# Editing a helical minibinder against biotin carboxyl carrier protein

The target is the biotin carboxyl carrier protein of bacterial acetyl-CoA carboxylase: MDFKDLKRLVDLVEKANVSHVSIDENGTKIEIKKEFSSSSQSVVIPQQQFSQFQQAAPVAPQGNTQAPDSSENPEKAKKDDNVIEFKSQMVGTFYTSSSPESPPFVKVGDSVESGKTLCVIEAMKLFNEIECDCSGVIEEICVKNEQAVEFGQTLFLIRKA

The starting binder had 90 residues: SSFILYNLEKIYEKAEKLKELVPDEEDTIEDMLRYLRHLMQNLGDRKLIKKILKIMEKSLRMMMRENDFSEEIEKLIREIIRIIREVINQ

Modelled complex:
Amino acid sequence: MDFKDLKRLVDLVEKANVSHVSIDENGTKIEIKKEFSSSSQSVVIPQQQFSQFQQAAPVAPQGNTQAPDSSENPEKAKKDDNVIEFKSQMVGTFYTSSSPESPPFVKVGDSVESGKTLCVIEAMKLFNEIECDCSGVIEEICVKNEQAVEFGQTLFLIRKA
Amino acid sequence: SSFILYNLEKIYEKAEKLKELVPDEEDTIEDMLRYLRHLMQNLGDRKLIKKILKIMEKSLRMMMRENDFSEEIEKLIREIIRIIREVINQ
């Protein structure tokens, strides 16, 4: 462990104009976060510890978070173990087909398998075919043709075969 | 590894310079910068990094084909592509 390496990493993060960098080298994990949108100096407190403590801490029987608008994840109770959320790895514009005159690649009820093209996402002026990575049945198409999509946005619900 | 981070950072810096030199392609280059920031937050996902960098290379090559850029601008784009390929091919 070398203080020079930490300083160099901090300098790279500053020059790269990024808000968060994480490196895992030789089993050593180094994480640097930069508050980009705030002008006030942030106190350097391990935010990871605070998040983990909130997540891992036993919940008090009464629960200090009984505020009505800040409930525990209610979507957990509705989750079906046989349904996969197929999420976007890209940002751009979602298209259901290869061209306006072509039929959609898939529709609700279709069987799909690994390698099947599900949609196209336009990014960086290129049309990028998005292939399925599992086998199942399309249960829902969560976005509309020509809709903007973001990283991690659910595009399809796929029921496992 | 610091190899991937170092090269992503170099690509980012050169893409920022390119954006200043080619205002007509600003939106496309901003998308590239957004993708690079995302990759820097996801350094362990080697499959994602390669996928996105391949798309970025294709976009940069198309940009050169569709525009009549100066030799200086084309040289900058080719430098970006070279670094992209080094990351993809490791």

The site centred on target residues A123, M124, K125 and L126, together with Q89, M90, V91, N128 and F151. The binder met it mainly with its second and third helices, which surrounded the target's M124.

All structures and outcomes here were computed by modelling the interface, and none was measured. Each variant was built on the best design so far, the incumbent, and compared with it.

## E25Q+R37N

This variant was about level with the incumbent in predicted binding and was not kept. Neutral glutamine gave up the salt bridge from binder E25 to target K125, while position 37 had no lasting contact before or after. That charge pair therefore seemed dispensable.

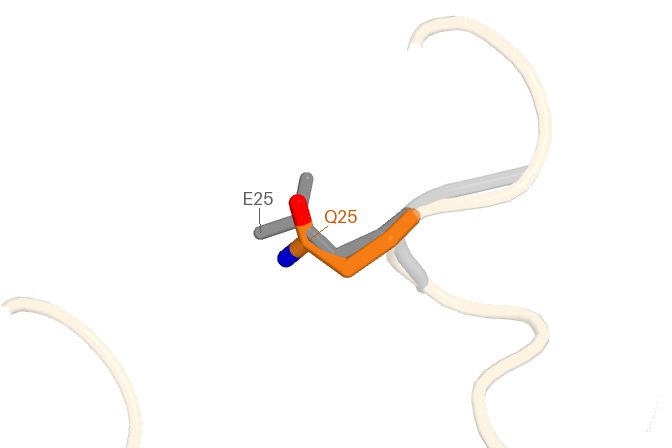
E25Q, with the old binder overlaid on the new pose, in the close-up colours of gray for old side chains, orange for new and blue for target residues, of which none is near enough to draw here. Throughout, dashed lines are the polar contacts of just the one model drawn; only those that persist from model to model count as bonds in the text.

## T28K+I52Y

Predicted binding was far poorer, and the binder could no longer be placed reliably. Its T28 had rested against target M124, and I52 against M90. A long charged chain or a bulky ring might disrupt either contact, but the two effects could not be separated.

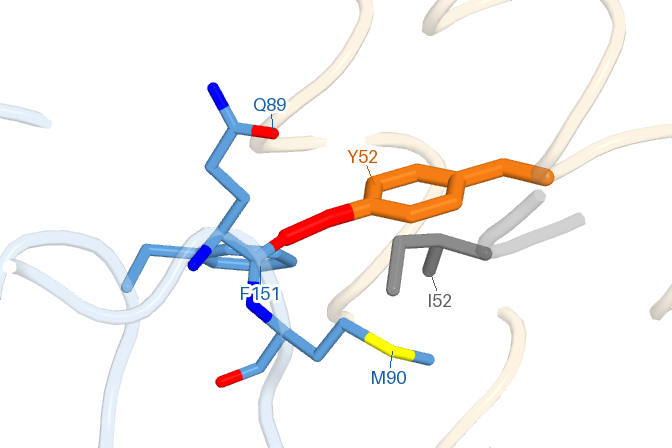
I52Y with target Q89, M90 and F151.

## R34A+I52F

The result was a far poorer predicted binder with no dependable placement. Alanine removed most of the side chain that had met target V91, and phenylalanine put a ring where I52 had met M90. Both aromatic replacements at 52 suggested limited room, although neither was tested alone.

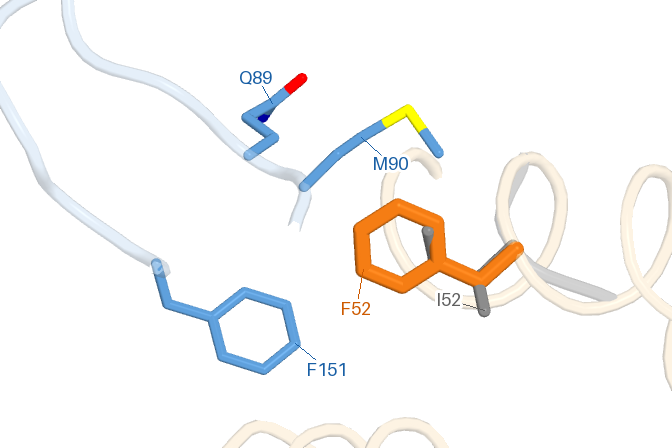
I52F, overlaid on the earlier pose, with target Q89, M90 and F151.

## E9R+Q41I

Predicted binding was essentially unchanged, and the incumbent stayed. These positions, in the binder's first and second helices, made no persistent contact with the target in either form.

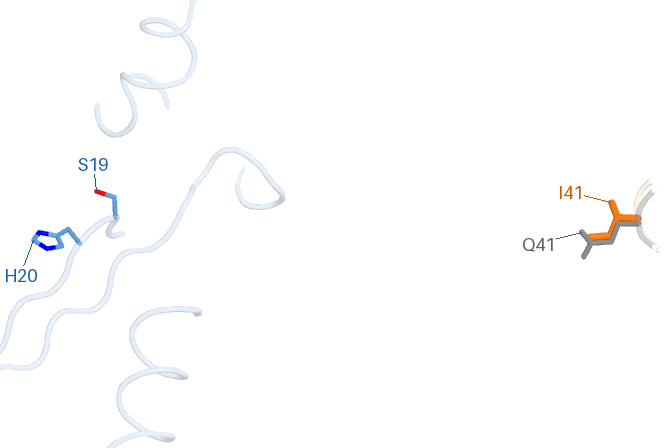
Q41I with target S19 and H20.

## H38I

This edit gave a poorer predicted binder. Isoleucine kept the histidine's contact with target F151, but the binder settled differently. Its L48 reached F151 and K51 hydrogen-bonded to Q89, while Y35 lost F151 and K58 lost L126. In this setting the losses apparently outweighed the gains.

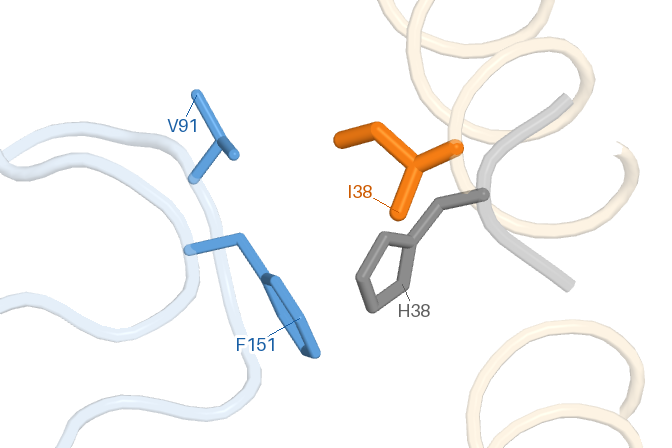
H38I with target V91 and F151.

## D31V+L43M+S59N

The variant was a far poorer predicted binder, and its position on the target was uncertain. Binder D31 had only grazed target M124, and L43 lay in a loop off the interface. S59 had hydrogen-bonded to the M124 backbone and nestled against M124 and L126, so crowding by asparagine was a plausible but unisolated cause.

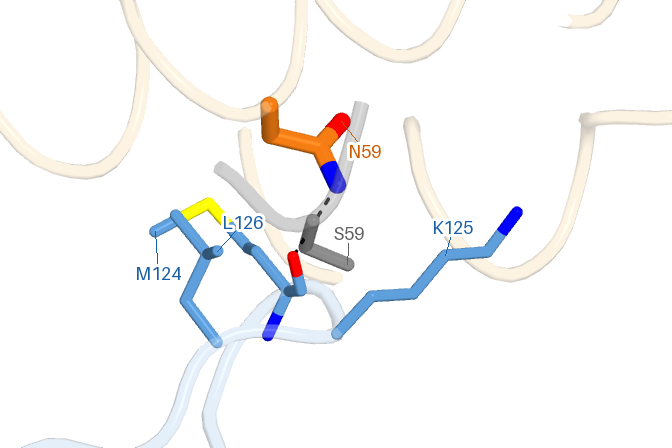
S59N with target M124, K125 and L126.

## H38V

Valine made a far poorer predicted binder, for which no trustworthy arrangement emerged. Shorter than histidine or isoleucine, it may have been unable to reach target F151 well. Hydrophobicity alone was evidently not enough.

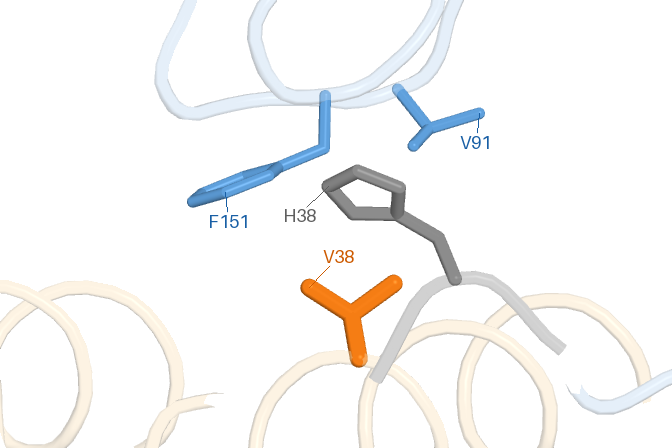
H38V with target V91 and F151.

## E26A+H38I+M62Q

Together these gave a poorer predicted binder. As with H38I alone, binder L48 gained target F151, Y35 lost it, and K58 left L126. Polar Q62 only brushed K125 and L126, where methionine had lain against both, and position 26 stayed out of contact. H38I could have accounted for the decline by itself.

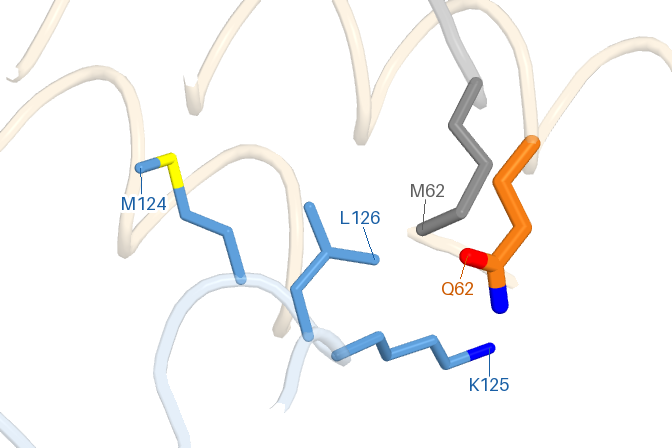
M62Q with target M124, K125 and L126.

## M32Y+L43V+K51W

This variant was a better predicted binder and became the incumbent. Binder K51 had scarcely reached target Q89 and I130, whereas the broad tryptophan ring covered both and M90. Y32 kept the contact with M124, and V43 remained off the interface. As the binder moved, T28 met K125 and R34 formed a salt bridge with E150, while K58 lost L126. No single edit could be credited.

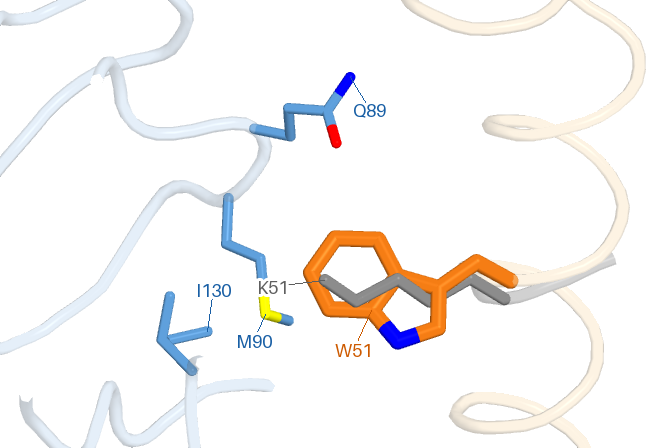
K51W with target Q89, M90 and I130.

## Y35H+W51K

The pair made a better predicted binder still, and was carried forward. The smaller ring of binder H35 gave up target A123 but retained M90, V91, M124, F151 and the hydrogen bond to the V91 backbone. The restored K51 traded tryptophan's broad contact for a hydrogen bond to Q89.

Binder D31 now lay against M124 and hydrogen-bonded to its backbone, although R34 lost E150 and I55 lost M90. The smaller ring may have let the second helix seat more closely, but the edits were not separated.

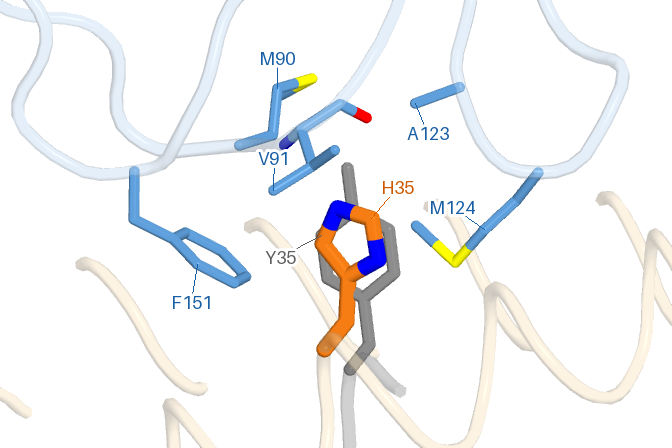
Y35H with target M90, V91, A123, M124 and F151.

## H35I+H38W

Predicted binding fell steeply, leaving no credible model of the complex. Isoleucine has no polar side-chain group with which to replace binder H35's hydrogen bond to target V91, and tryptophan added considerable bulk beside F151. Either might have been responsible.

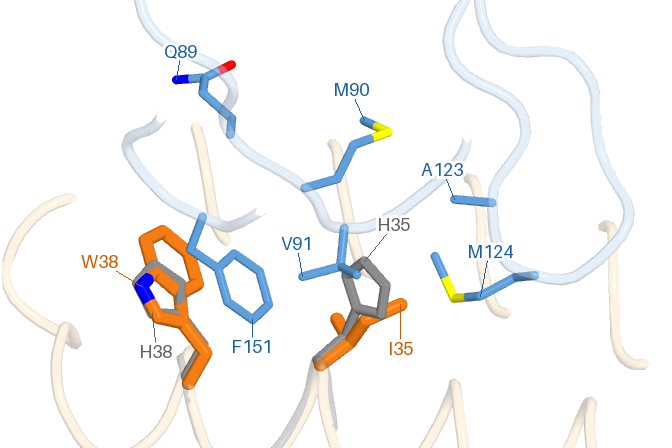
H35I+H38W, overlaid on the earlier pose, with target Q89, M90, V91, A123, M124 and F151.

## Y32M

Restoring methionine made little difference to predicted binding, so Y32 stayed. Both side chains lay against target M124, and binder T28 merely switched from K125 to M124. Position 32 appeared to accept either a ring or a flexible nonpolar chain.

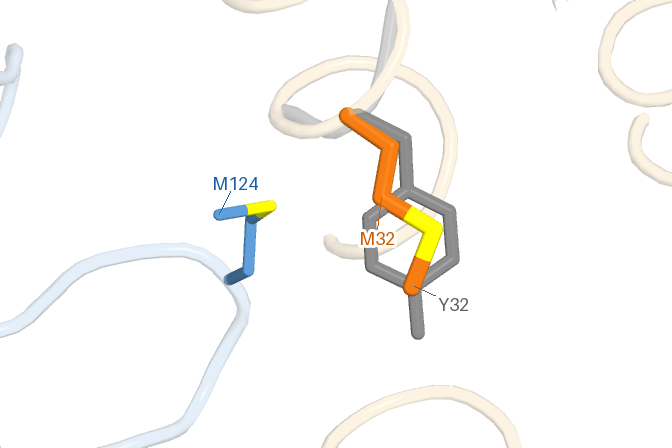
Y32M, with the old binder overlaid on the new pose, beside target M124.

## Y32F+H38N+L48E

This was a far poorer predicted binder, although binder F32 still touched target M124, N38 touched F151 and E48 touched Q89. The hydrogen bond from K51 to Q89 disappeared. The contacts explained little of so large a drop, but a small amide and a charged carboxylate may have been poor partners for the surface around F151.

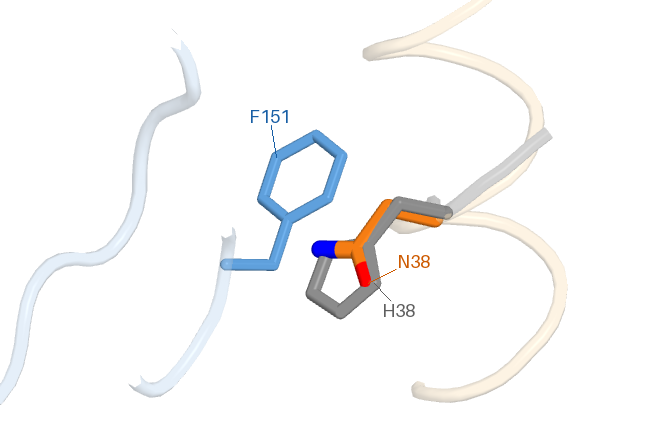
H38N with target F151.

## Y32M+K58R+N89H

The variant was a comparable predicted binder and was set aside. M32 again kept target M124, with binder T28 moving there from K125. R58 only skimmed L126 and N128, where lysine had rested on L126, and the binder's position 89 stayed clear of the target. A close contact at 58 thus seemed unnecessary.

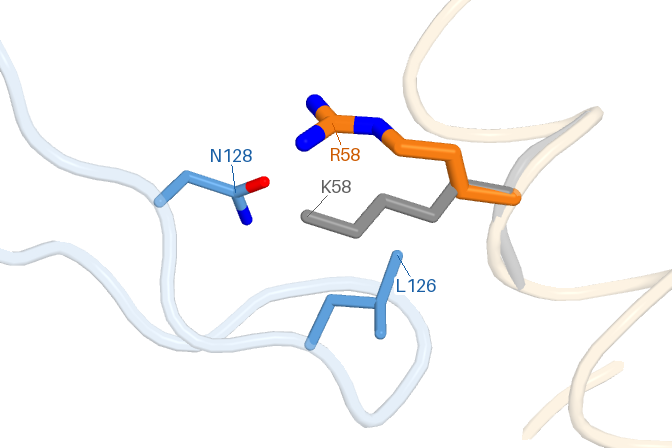
K58R, with the old binder overlaid on the new pose, beside target L126 and N128.

## D31W

This single edit produced a far poorer predicted binder. Tryptophan lay against target A123 and M124 and hydrogen-bonded to the V91 backbone, but the aspartate's bond to the M124 backbone was gone. Binder H35 lost M124, and E25 and T28 lost K125, though T28 gained M124 and I55 gained M90. The large ring probably displaced a fit that its new contacts could not replace.

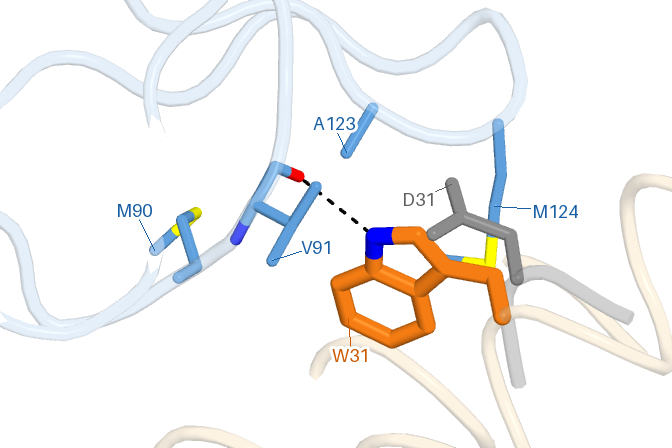
D31W with target M90, V91, A123 and M124.

## D31N+S59E

Predicted binding was far poorer, and the binder found no reliable seat. Both original residues had hydrogen-bonded to the backbone of target M124. Asparagine removed the charge at 31, and glutamate put a longer, charged chain at 59, so either or both bonds may have been disturbed.

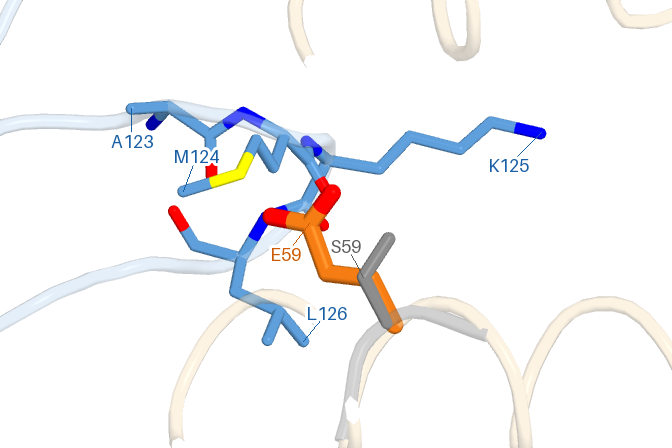
S59E, overlaid on the earlier pose, with target A123, M124, K125 and L126.

## H38I

On this incumbent, H38I gave a better predicted binder and was retained. Binder I38 again met target F151, L48 joined it, and residue 35 withdrew from it. T28 lost K125, but this time K58 kept L126.

The same edit had been unfavorable in the starting design, which differed at positions 32, 35 and 43. Histidine at 35 may have accommodated the adjustment better than tyrosine, being one helical turn from 38, although that link was not isolated.

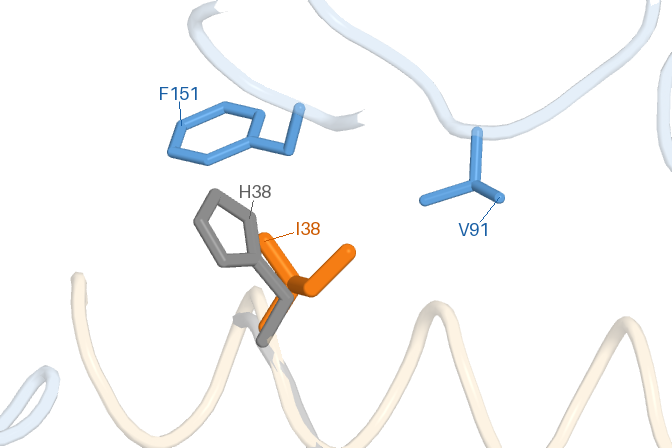
H38I, with the old binder overlaid on the new pose, beside target V91 and F151.

## H35Y+M40R+S59G

The combination was a far poorer predicted binder without a dependable placement. Tyrosine enlarged the ring facing target M90, V91 and M124, and glycine removed the hydroxyl beside the M124 backbone while potentially loosening the helix. Binder M40 had made no lasting target contact. The blame could not be apportioned.

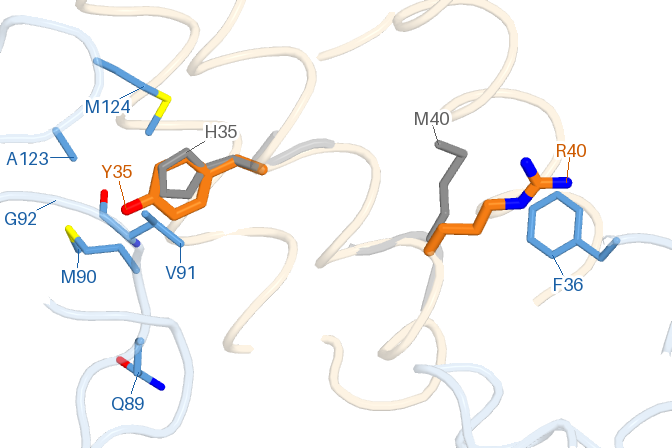
H35Y+M40R, overlaid on the earlier pose, with target F36, Q89, M90, V91, G92, A123 and M124.

## The final design and what the target wants

The best design carried M32Y+Y35H+H38I+L43V. It was a far better predicted binder than the start, with a confidently modelled interface: SSFILYNLEKIYEKAEKLKELVPDEEDTIEDYLRHLRILMQNVGDRKLIKKILKIMEKSLRMMMRENDFSEEIEKLIREIIRIIREVINQ

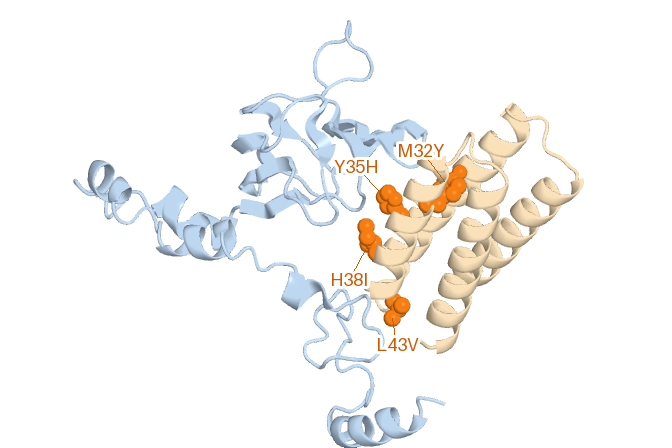
The final complex, with the target pale blue, the binder pale orange and side chains that differ from the start as orange spheres.

The predictions favor enclosing target M124 with binder Y32, H35, I55 and M56, while compact polar D31 and S59 hydrogen-bond to its backbone. Tyrosine or methionine served at 32. At 35 they favor a ring that can hydrogen-bond to the V91 backbone, with histidine in the best designs.

Target F151 was best served by nonpolar I38 and L48, with binder N42 alongside, though isoleucine helped only in the later background. Binder I52 covered M90, K51 hydrogen-bonded to Q89, and M62 lay against K125 and L126. Binder E25 and E66 formed salt bridges with K125, but the E25 pair seemed expendable in the starting design.

The predictions argue most directly against tryptophan at 31 and valine at 38. On the weaker evidence of combined edits, they also disfavor rings at 52, glutamate at 48 and replacing S59. Overall they favor side chains sized to fit, preserved backbone hydrogen bonds, and judging each edit together with its neighbours.